Q: The target is small ribosomal subunit protein uS9, and the binder is a minibinder.
Target sequence: MPSKGPLQSVQVFGRKKTAVAVAHCKRGNGLIKVNGRPLEMIEPRTLQYKLLEPVLLLGKECFAGVDIRVRVKGGGHVAQIYAIRQSISKALVAYYQKYVPICEKGCSVNICWW
Starting binder sequence: SEEEDRRFLRRFRRNASYAAKQGDIRLYLRTFMRHFRIAMMAGNAELAVDIIETFMDVYVEYN

Predicted structure:
Amino acid sequence: MPSKGPLQSVQVFGRKKTAVAVAHCKRGNGLIKVNGRPLEMIEPRTLQYKLLEPVLLLGKECFAGVDIRVRVKGGGHVAQIYAIRQSISKALVAYYQKYVPICEKGCSVNICWW
Amino acid sequence: SEEEDRRFLRRFRRNASYAAKQGDIRLYLRTFMRHFRIAMMAGNAELAVDIIETFMDVYVEYN
């Protein structure tokens, strides 16, 4: 596990049926990619909003300090979307619990949850 | 305990559903943040993720 040195990172898994998504979250500049493609390019496009919901819900500021890279395998397109959504949610929660001091953030709805 | 977590999540779902029915996005988001913050402050990552997923499911139901 790459947990040494100054780089802060976590690895988590999301699952739906046979679909498995692995998310790597590290300190960064707000990059979110799935299988090397931007979040906006994920198919099916009718379900693209499900992937954006965690970002909109938690606020862009919560994601501004991290890079999340997701690889997804297995399942159908719908199952993959749900797996990706779960992996992103898990990654952010795990990262913030592990590396972000509680009292440093959390002032309004659009800011960190602390 | 697991029972407390399930009760907490059910309460969250009920409160979020009420806000969604009212069309009050500010209450909806405040309800989410209140419950989510409690879970995060308790160090309960599993509950925190469940709250995120429940929130998104409720949004779809009433959207």
All structures and binding effects discussed here are computed, not measured. The starting design is the first incumbent. What does the A45L/E53D mutant do?

A: Both residues sit on the binder's helix 3. A45 lightly touches the target's V93 and Q97, while E53 hydrogen-bonds to the target's Q86 and lies against it. The double mutant is computed to be unfavorable, so the incumbent stays. The model no longer places the binder with confidence, so there are no new contacts to read. E53D shortens an acidic side chain and A45L adds nonpolar bulk, but this pair alone cannot say which matters.

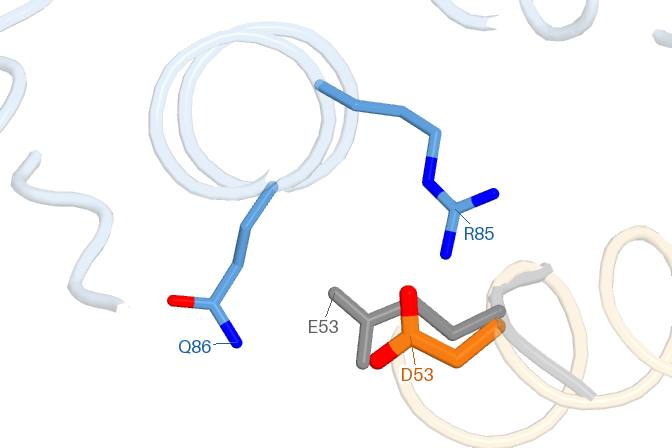
E53D, with the old side chain in gray, the new one in orange and the target's R85 and Q86 in blue; the variant is laid onto the earlier design's pose. Here and below, any dashes link polar atoms that lie close in one sampled model; the description keeps to bonds found in a majority of the models.

Q: Take D57Q/V60Y, further along the same helix.

A: D57 forms a salt bridge with the target's R85, and V60 has slight contact with the target's K50 and E53. The pair is computed to be neutral, and the incumbent is kept. Q57 has no lasting contact with the target, and Y60 keeps only a light touch on K50. Glutamine carries no charge to pair with arginine, yet losing that salt bridge brings no clear predicted cost here.

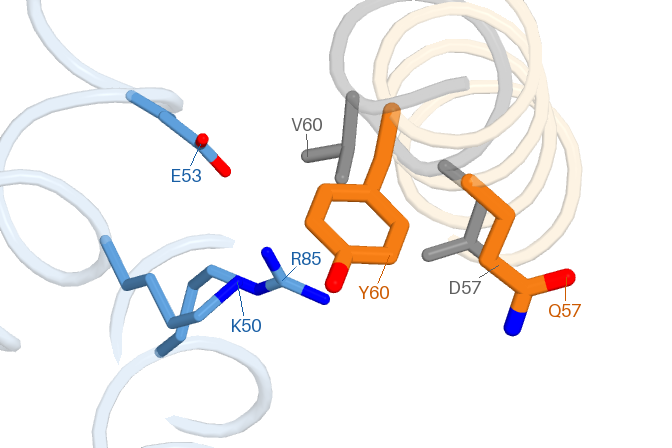
D57Q and V60Y, with the target's K50, E53 and R85.

Q: What about A45G/E53D?

A: The old contacts are the same as before: A45 lightly on V93 and Q97, E53 bonded to Q86. This time the outcome is computed to be neutral, and the incumbent remains. G45 still brushes V93 and Q97, while D53 keeps only a faint contact with Q86, plausibly because aspartate is shorter than glutamate. Elsewhere, M40 loses Q97, A48 loses V93 and D57 loses its salt bridge with R85. E53D is thus tolerated in this pairing, though not in the one with A45L.

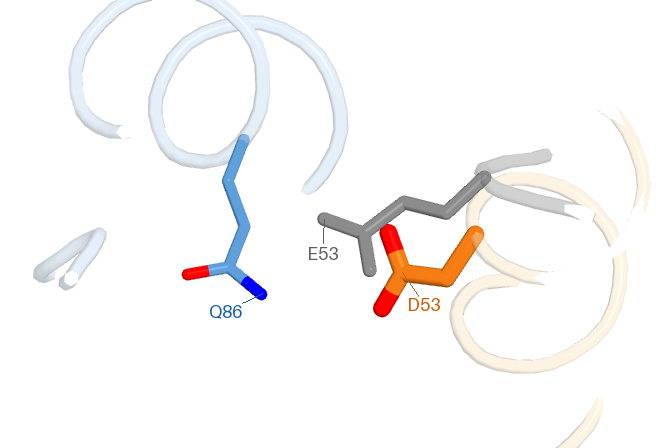
E53D, with the target's Q86.

Q: On helix 2, F32Q replaces an aromatic residue with a polar one. How does it fare?

A: F32 rests against the target's L57 and L58. The substitution is computed to be unfavorable, and the incumbent holds. The binder's placement becomes uncertain, so Q32 has no dependable contacts to describe. A likely reason is polarity: glutamine's amide is a poor match for two leucines.

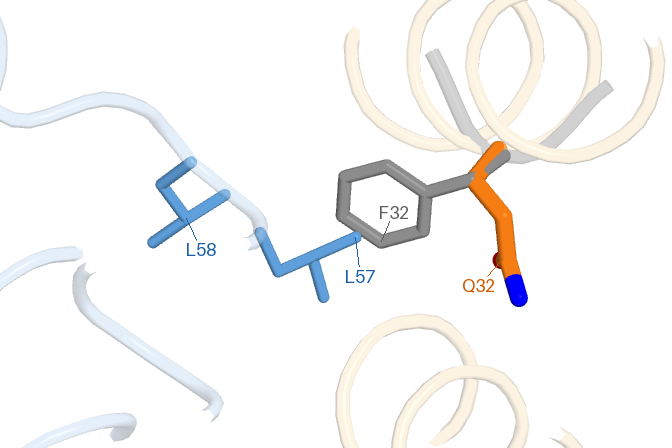
F32Q, laid onto the earlier design's pose, with the target's L57 and L58.

Q: And D57Y?

A: The old residue is again the aspartate paired with the target's R85. The mutant is computed to be neutral, leaving the incumbent in place. Y57 finds no stable contact with the target, and A48 loses its contact with V93. As with D57Q, the charge pair can go without a clear predicted penalty.

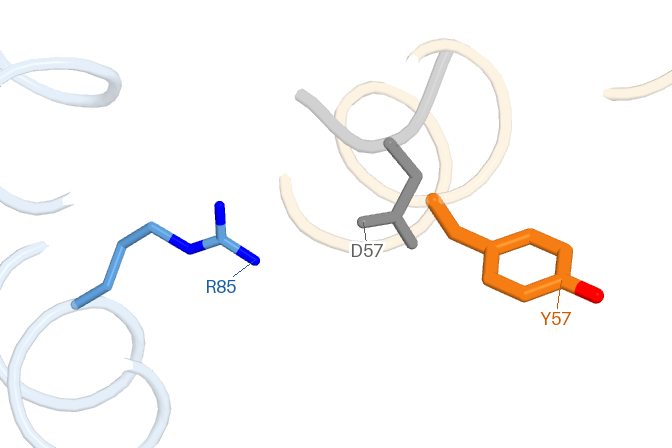
D57Y, with the target's R85.

Q: Back on helix 2, what does R37L change?

A: R37's side chain hydrogen-bonds to the backbone of the target's W114 and also lies against that residue. Its replacement is computed to be neutral, so the incumbent does not change. L37 gives up the hydrogen bond but sits against both W113 and W114. Nonpolar contact with the two tryptophans may make up for the lost bond.

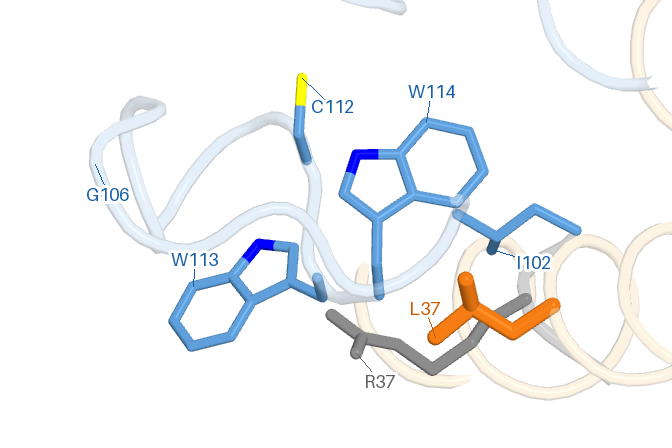
R37L, with the target's I102, G106, C112, W113 and W114.

Q: A48V adds only a little bulk on helix 3. Does it matter?

A: A48 sits directly against the target's V93. The substitution is computed to be unfavorable, and the incumbent survives. The model loses confidence in how the mutant docks, so V48's contacts are unknown. Crowding is a plausible cause, since valine is larger than alanine and this residue already meets the target.

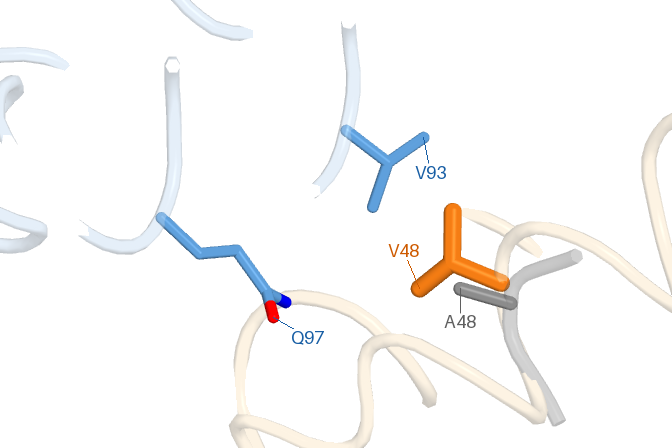
A48V, with the target's V93 and Q97.

Q: How about R37M?

A: The arginine's contacts are those already given, a hydrogen bond to W114's backbone and contact with its side. The result is computed to be neutral; the incumbent stands. M37 has no settled contact with the target, F36 loses W113 and M40 loses W114. The contacts look poorer without a matching drop in the prediction, which suggests that position 37 contributes little.

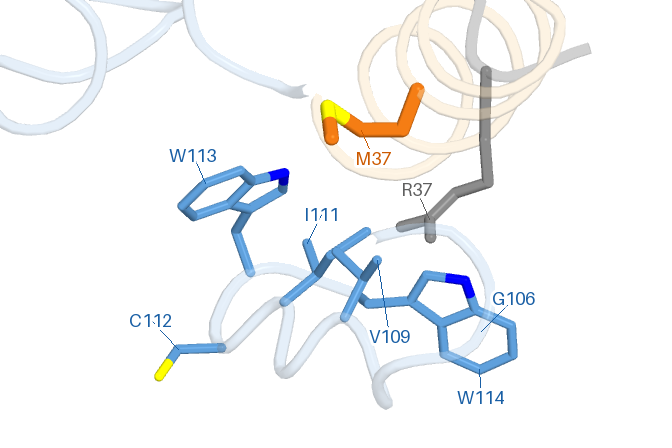
R37M, with the target's G106, V109, I111, C112, W113 and W114.

Q: Then F32A/R37K, two substitutions on helix 2.

A: F32 covers the target's L57 and L58, and R37 holds W114. Together the changes are computed to be neutral, and the incumbent is retained. A32 keeps a slight touch on L57, and K37 lies against I111 and W114. M33 and I52 both gain contact with L57, while M40 loses W114. Alanine is small but still nonpolar, which may be why it is tolerated beside the leucines, perhaps helped by those neighbors.

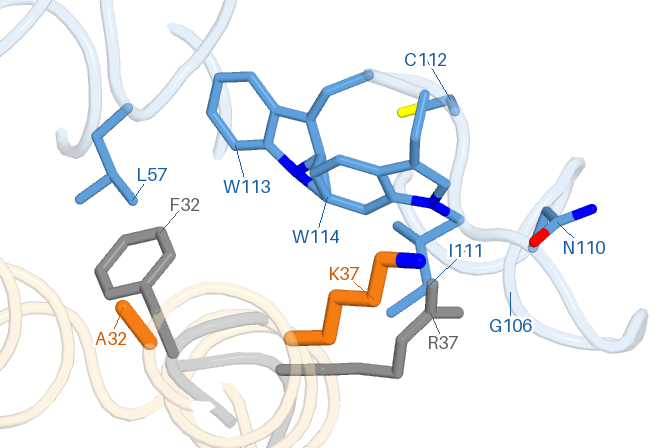
F32A and R37K, with the target's L57, G106, N110, I111, C112, W113 and W114.

Q: G43L/F55H pairs a loop residue with one on helix 3. What happens?

A: G43 grazes the target's Q97, and F55 sits against the target's L57. The mutant is computed to be neutral, with no change of incumbent. L43 still only grazes Q97, H55 still meets L57, and the backbone of A45 gains a hydrogen bond to Q97. Histidine is also an aromatic ring, which may explain why the L57 contact persists.

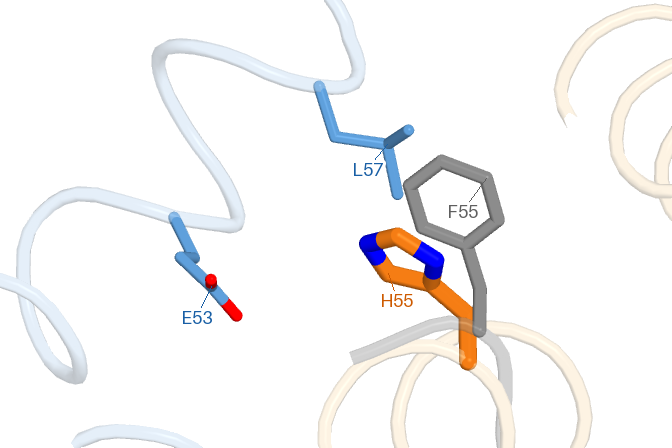
F55H, with the target's E53 and L57.

Q: What does A45L do by itself?

A: A45 has its light contact with the target's V93 and Q97. Alone, the substitution is computed to be neutral, and the incumbent carries on. L45 makes fuller contact with V93 and Q97, as a larger nonpolar side chain can. In exchange, M33 loses W113, A48 loses V93 and I52 loses S89, so the gain may simply be offset. A45L alone therefore does not account for the poor result of A45L/E53D.

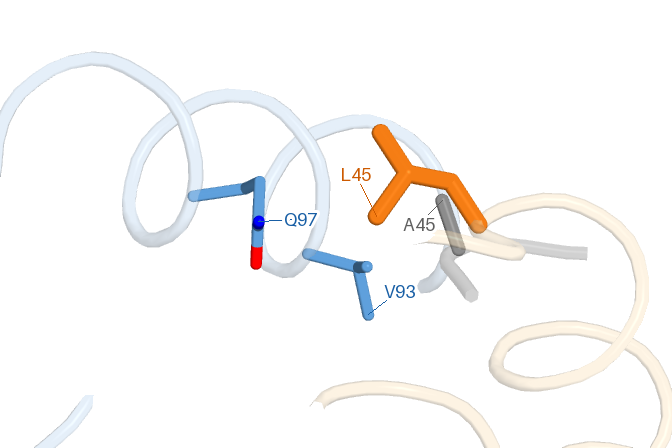
A45L, with the target's V93 and Q97.

Q: M56L swaps one nonpolar side chain for another on helix 3. Does the prediction move?

A: M56 lies against the target's E53, P54 and R85. The substitution is computed to be favorable, and this mutant becomes the incumbent. L56 keeps all three contacts and adds L57, while the binder's own E53 gains a salt bridge with the target's R85. The added nonpolar contact and the new charge pair may both help.

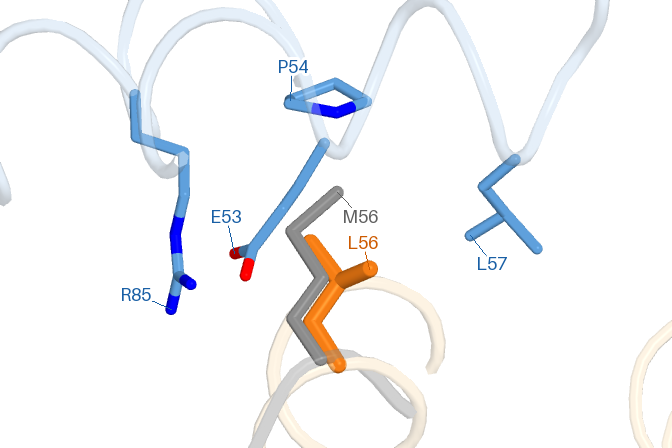
M56L, with the target's E53, P54, L57 and R85.

Q: On that new incumbent, what about R37T?

A: Here R37 has only a light contact with the target's W114. The change is computed to be neutral, so the M56L design remains the incumbent. T37 touches W114 just as lightly, and V49 loses S89. With so little contact to begin with, a shorter side chain has little to lose.

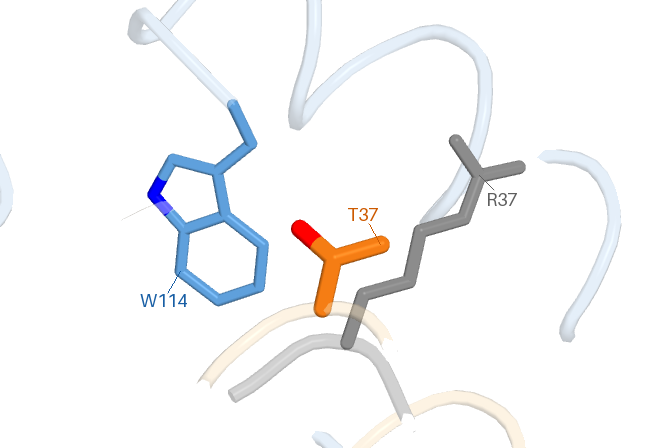
R37T, with the target's W114.

Q: F32Q again, now alongside L56?

A: F32 still lies against the target's L57 and L58. In this setting the substitution is computed to be strongly unfavorable, and the incumbent is unchanged. Once more the mutant has no reliable placement. The earlier inference still fits: a polar amide suits this leucine pair badly.

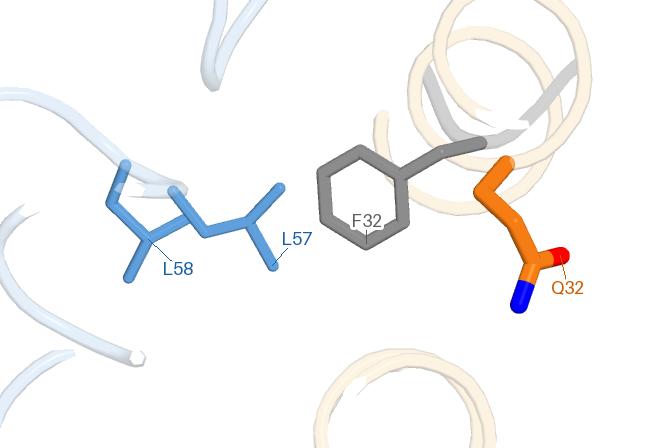
F32Q, with the target's L57 and L58.

Q: What of I52A/E53S, neighbors on helix 3?

A: I52 meets the target's L58 and S89. E53 forms the salt bridge with R85 and lies against Q86. The double mutant is computed to be strongly unfavorable, and the incumbent stays. Its docking is uncertain, leaving no new contacts to trust. One substitution removes nonpolar bulk and the other removes both length and charge; nothing here separates their effects.

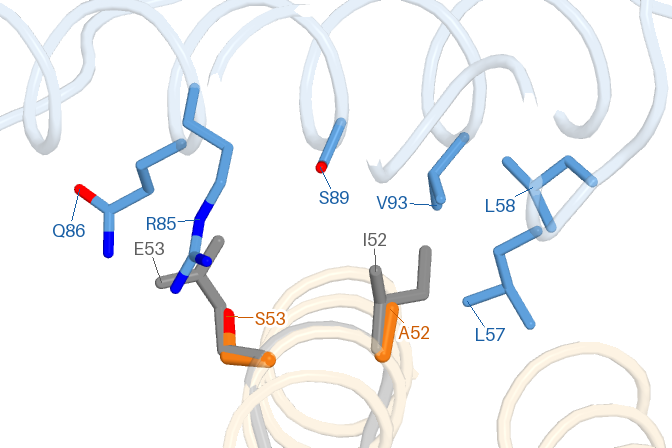
I52A and E53S, laid onto the earlier design's pose, with the target's L57, L58, R85, Q86, S89 and V93.

Q: E53M removes the same charge but keeps a long side chain. How does it compare?

A: The old residue is the glutamate just described, paired with R85 and touching Q86. The substitution is computed to be strongly favorable, and it is carried forward as the incumbent. M53 reaches Y82, R85, Q86 and S89, and the binder settles somewhat differently on the target. I25 and L29 gain L57, and F32 trades L57 for C62; M40 loses W113 and its backbone hydrogen bond to Q97. A long, flexible, nonpolar side chain probably gains more from this surface than the charge pair gave.

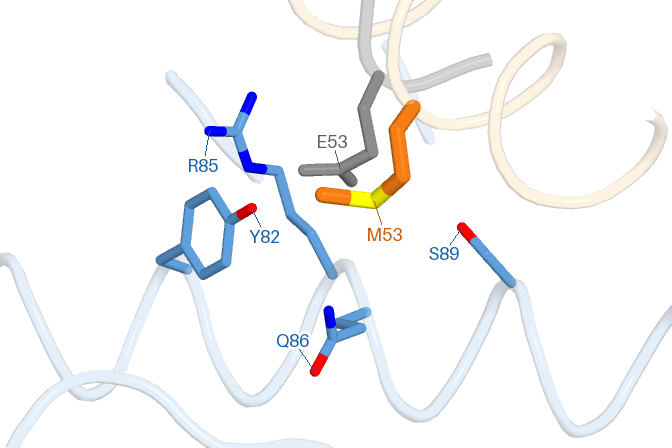
E53M, with the target's Y82, R85, Q86 and S89.

Q: And F36W/L56M, which enlarges an aromatic on helix 2 and restores methionine at 56?

A: F36 touches the target's V93 and W114, and L56 touches P54 and R85. The pair is computed to be favorable and becomes the incumbent. W36 now meets L92, V93, Y96 and W113, while M56 keeps P54 and R85. M40 loses Q97 and I52 loses L92. Tryptophan's larger aromatic surface is a likely contributor, but the two substitutions are not tested apart.

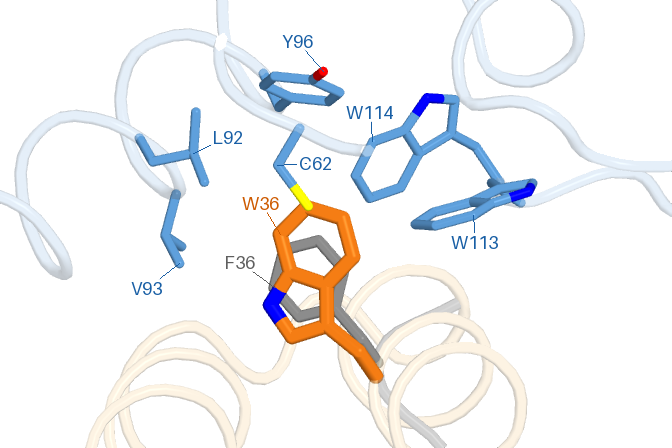
F36W, with the target's C62, L92, V93, Y96, W113 and W114.

Q: Which design stands at the end, and how does it differ from the start?

A: The F36W/L56M mutant is the overall best. Since M56 is back, it differs from the start only by F36W and E53M, and it is computed to be strongly favorable against that start, with a confidently predicted interface.
Final binder sequence: SEEEDRRFLRRFRRNASYAAKQGDIRLYLRTFMRHWRIAMMAGNAELAVDIIMTFMDVYVEYN

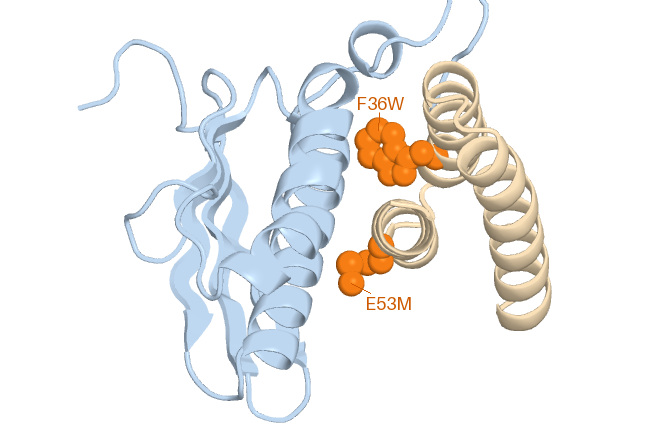
The whole final complex, with the target in pale blue, the binder in pale orange and the side chains that differ from the start as orange spheres.

Q: So what does this target want from a binder?

A: The predictions favor two binder helices that present mostly nonpolar side chains to the target's helices. On helix 2, position 32 faces L58 and C62 in the final model and should stay nonpolar: glutamine does badly twice, while alanine is tolerated alongside R37K. Position 36 appears to suit a large aromatic that can reach L92, V93, Y96 and W113, though tryptophan is tested only together with L56M.

On helix 3, position 53 carries the clearest gain. A long nonpolar methionine spans Y82, R85, Q86 and S89, and is predicted to serve better than glutamate. Position 48 favors a small residue against V93, since valine is predicted to be harmful. Position 56 wants a nonpolar side chain near P54 and R85; leucine and methionine each appear in an improved design, so the choice may depend on its surroundings.

Other positions are more forgiving. Position 37 accepts leucine, methionine and threonine, and lysine alongside F32A. The salt bridge from D57 to R85 is present in the final model, yet its loss is predicted to be neutral. What the predictions advise against is a polar side chain at 32, extra bulk at 48, and trimming 52 and 53 together, where the share of each remains unknown.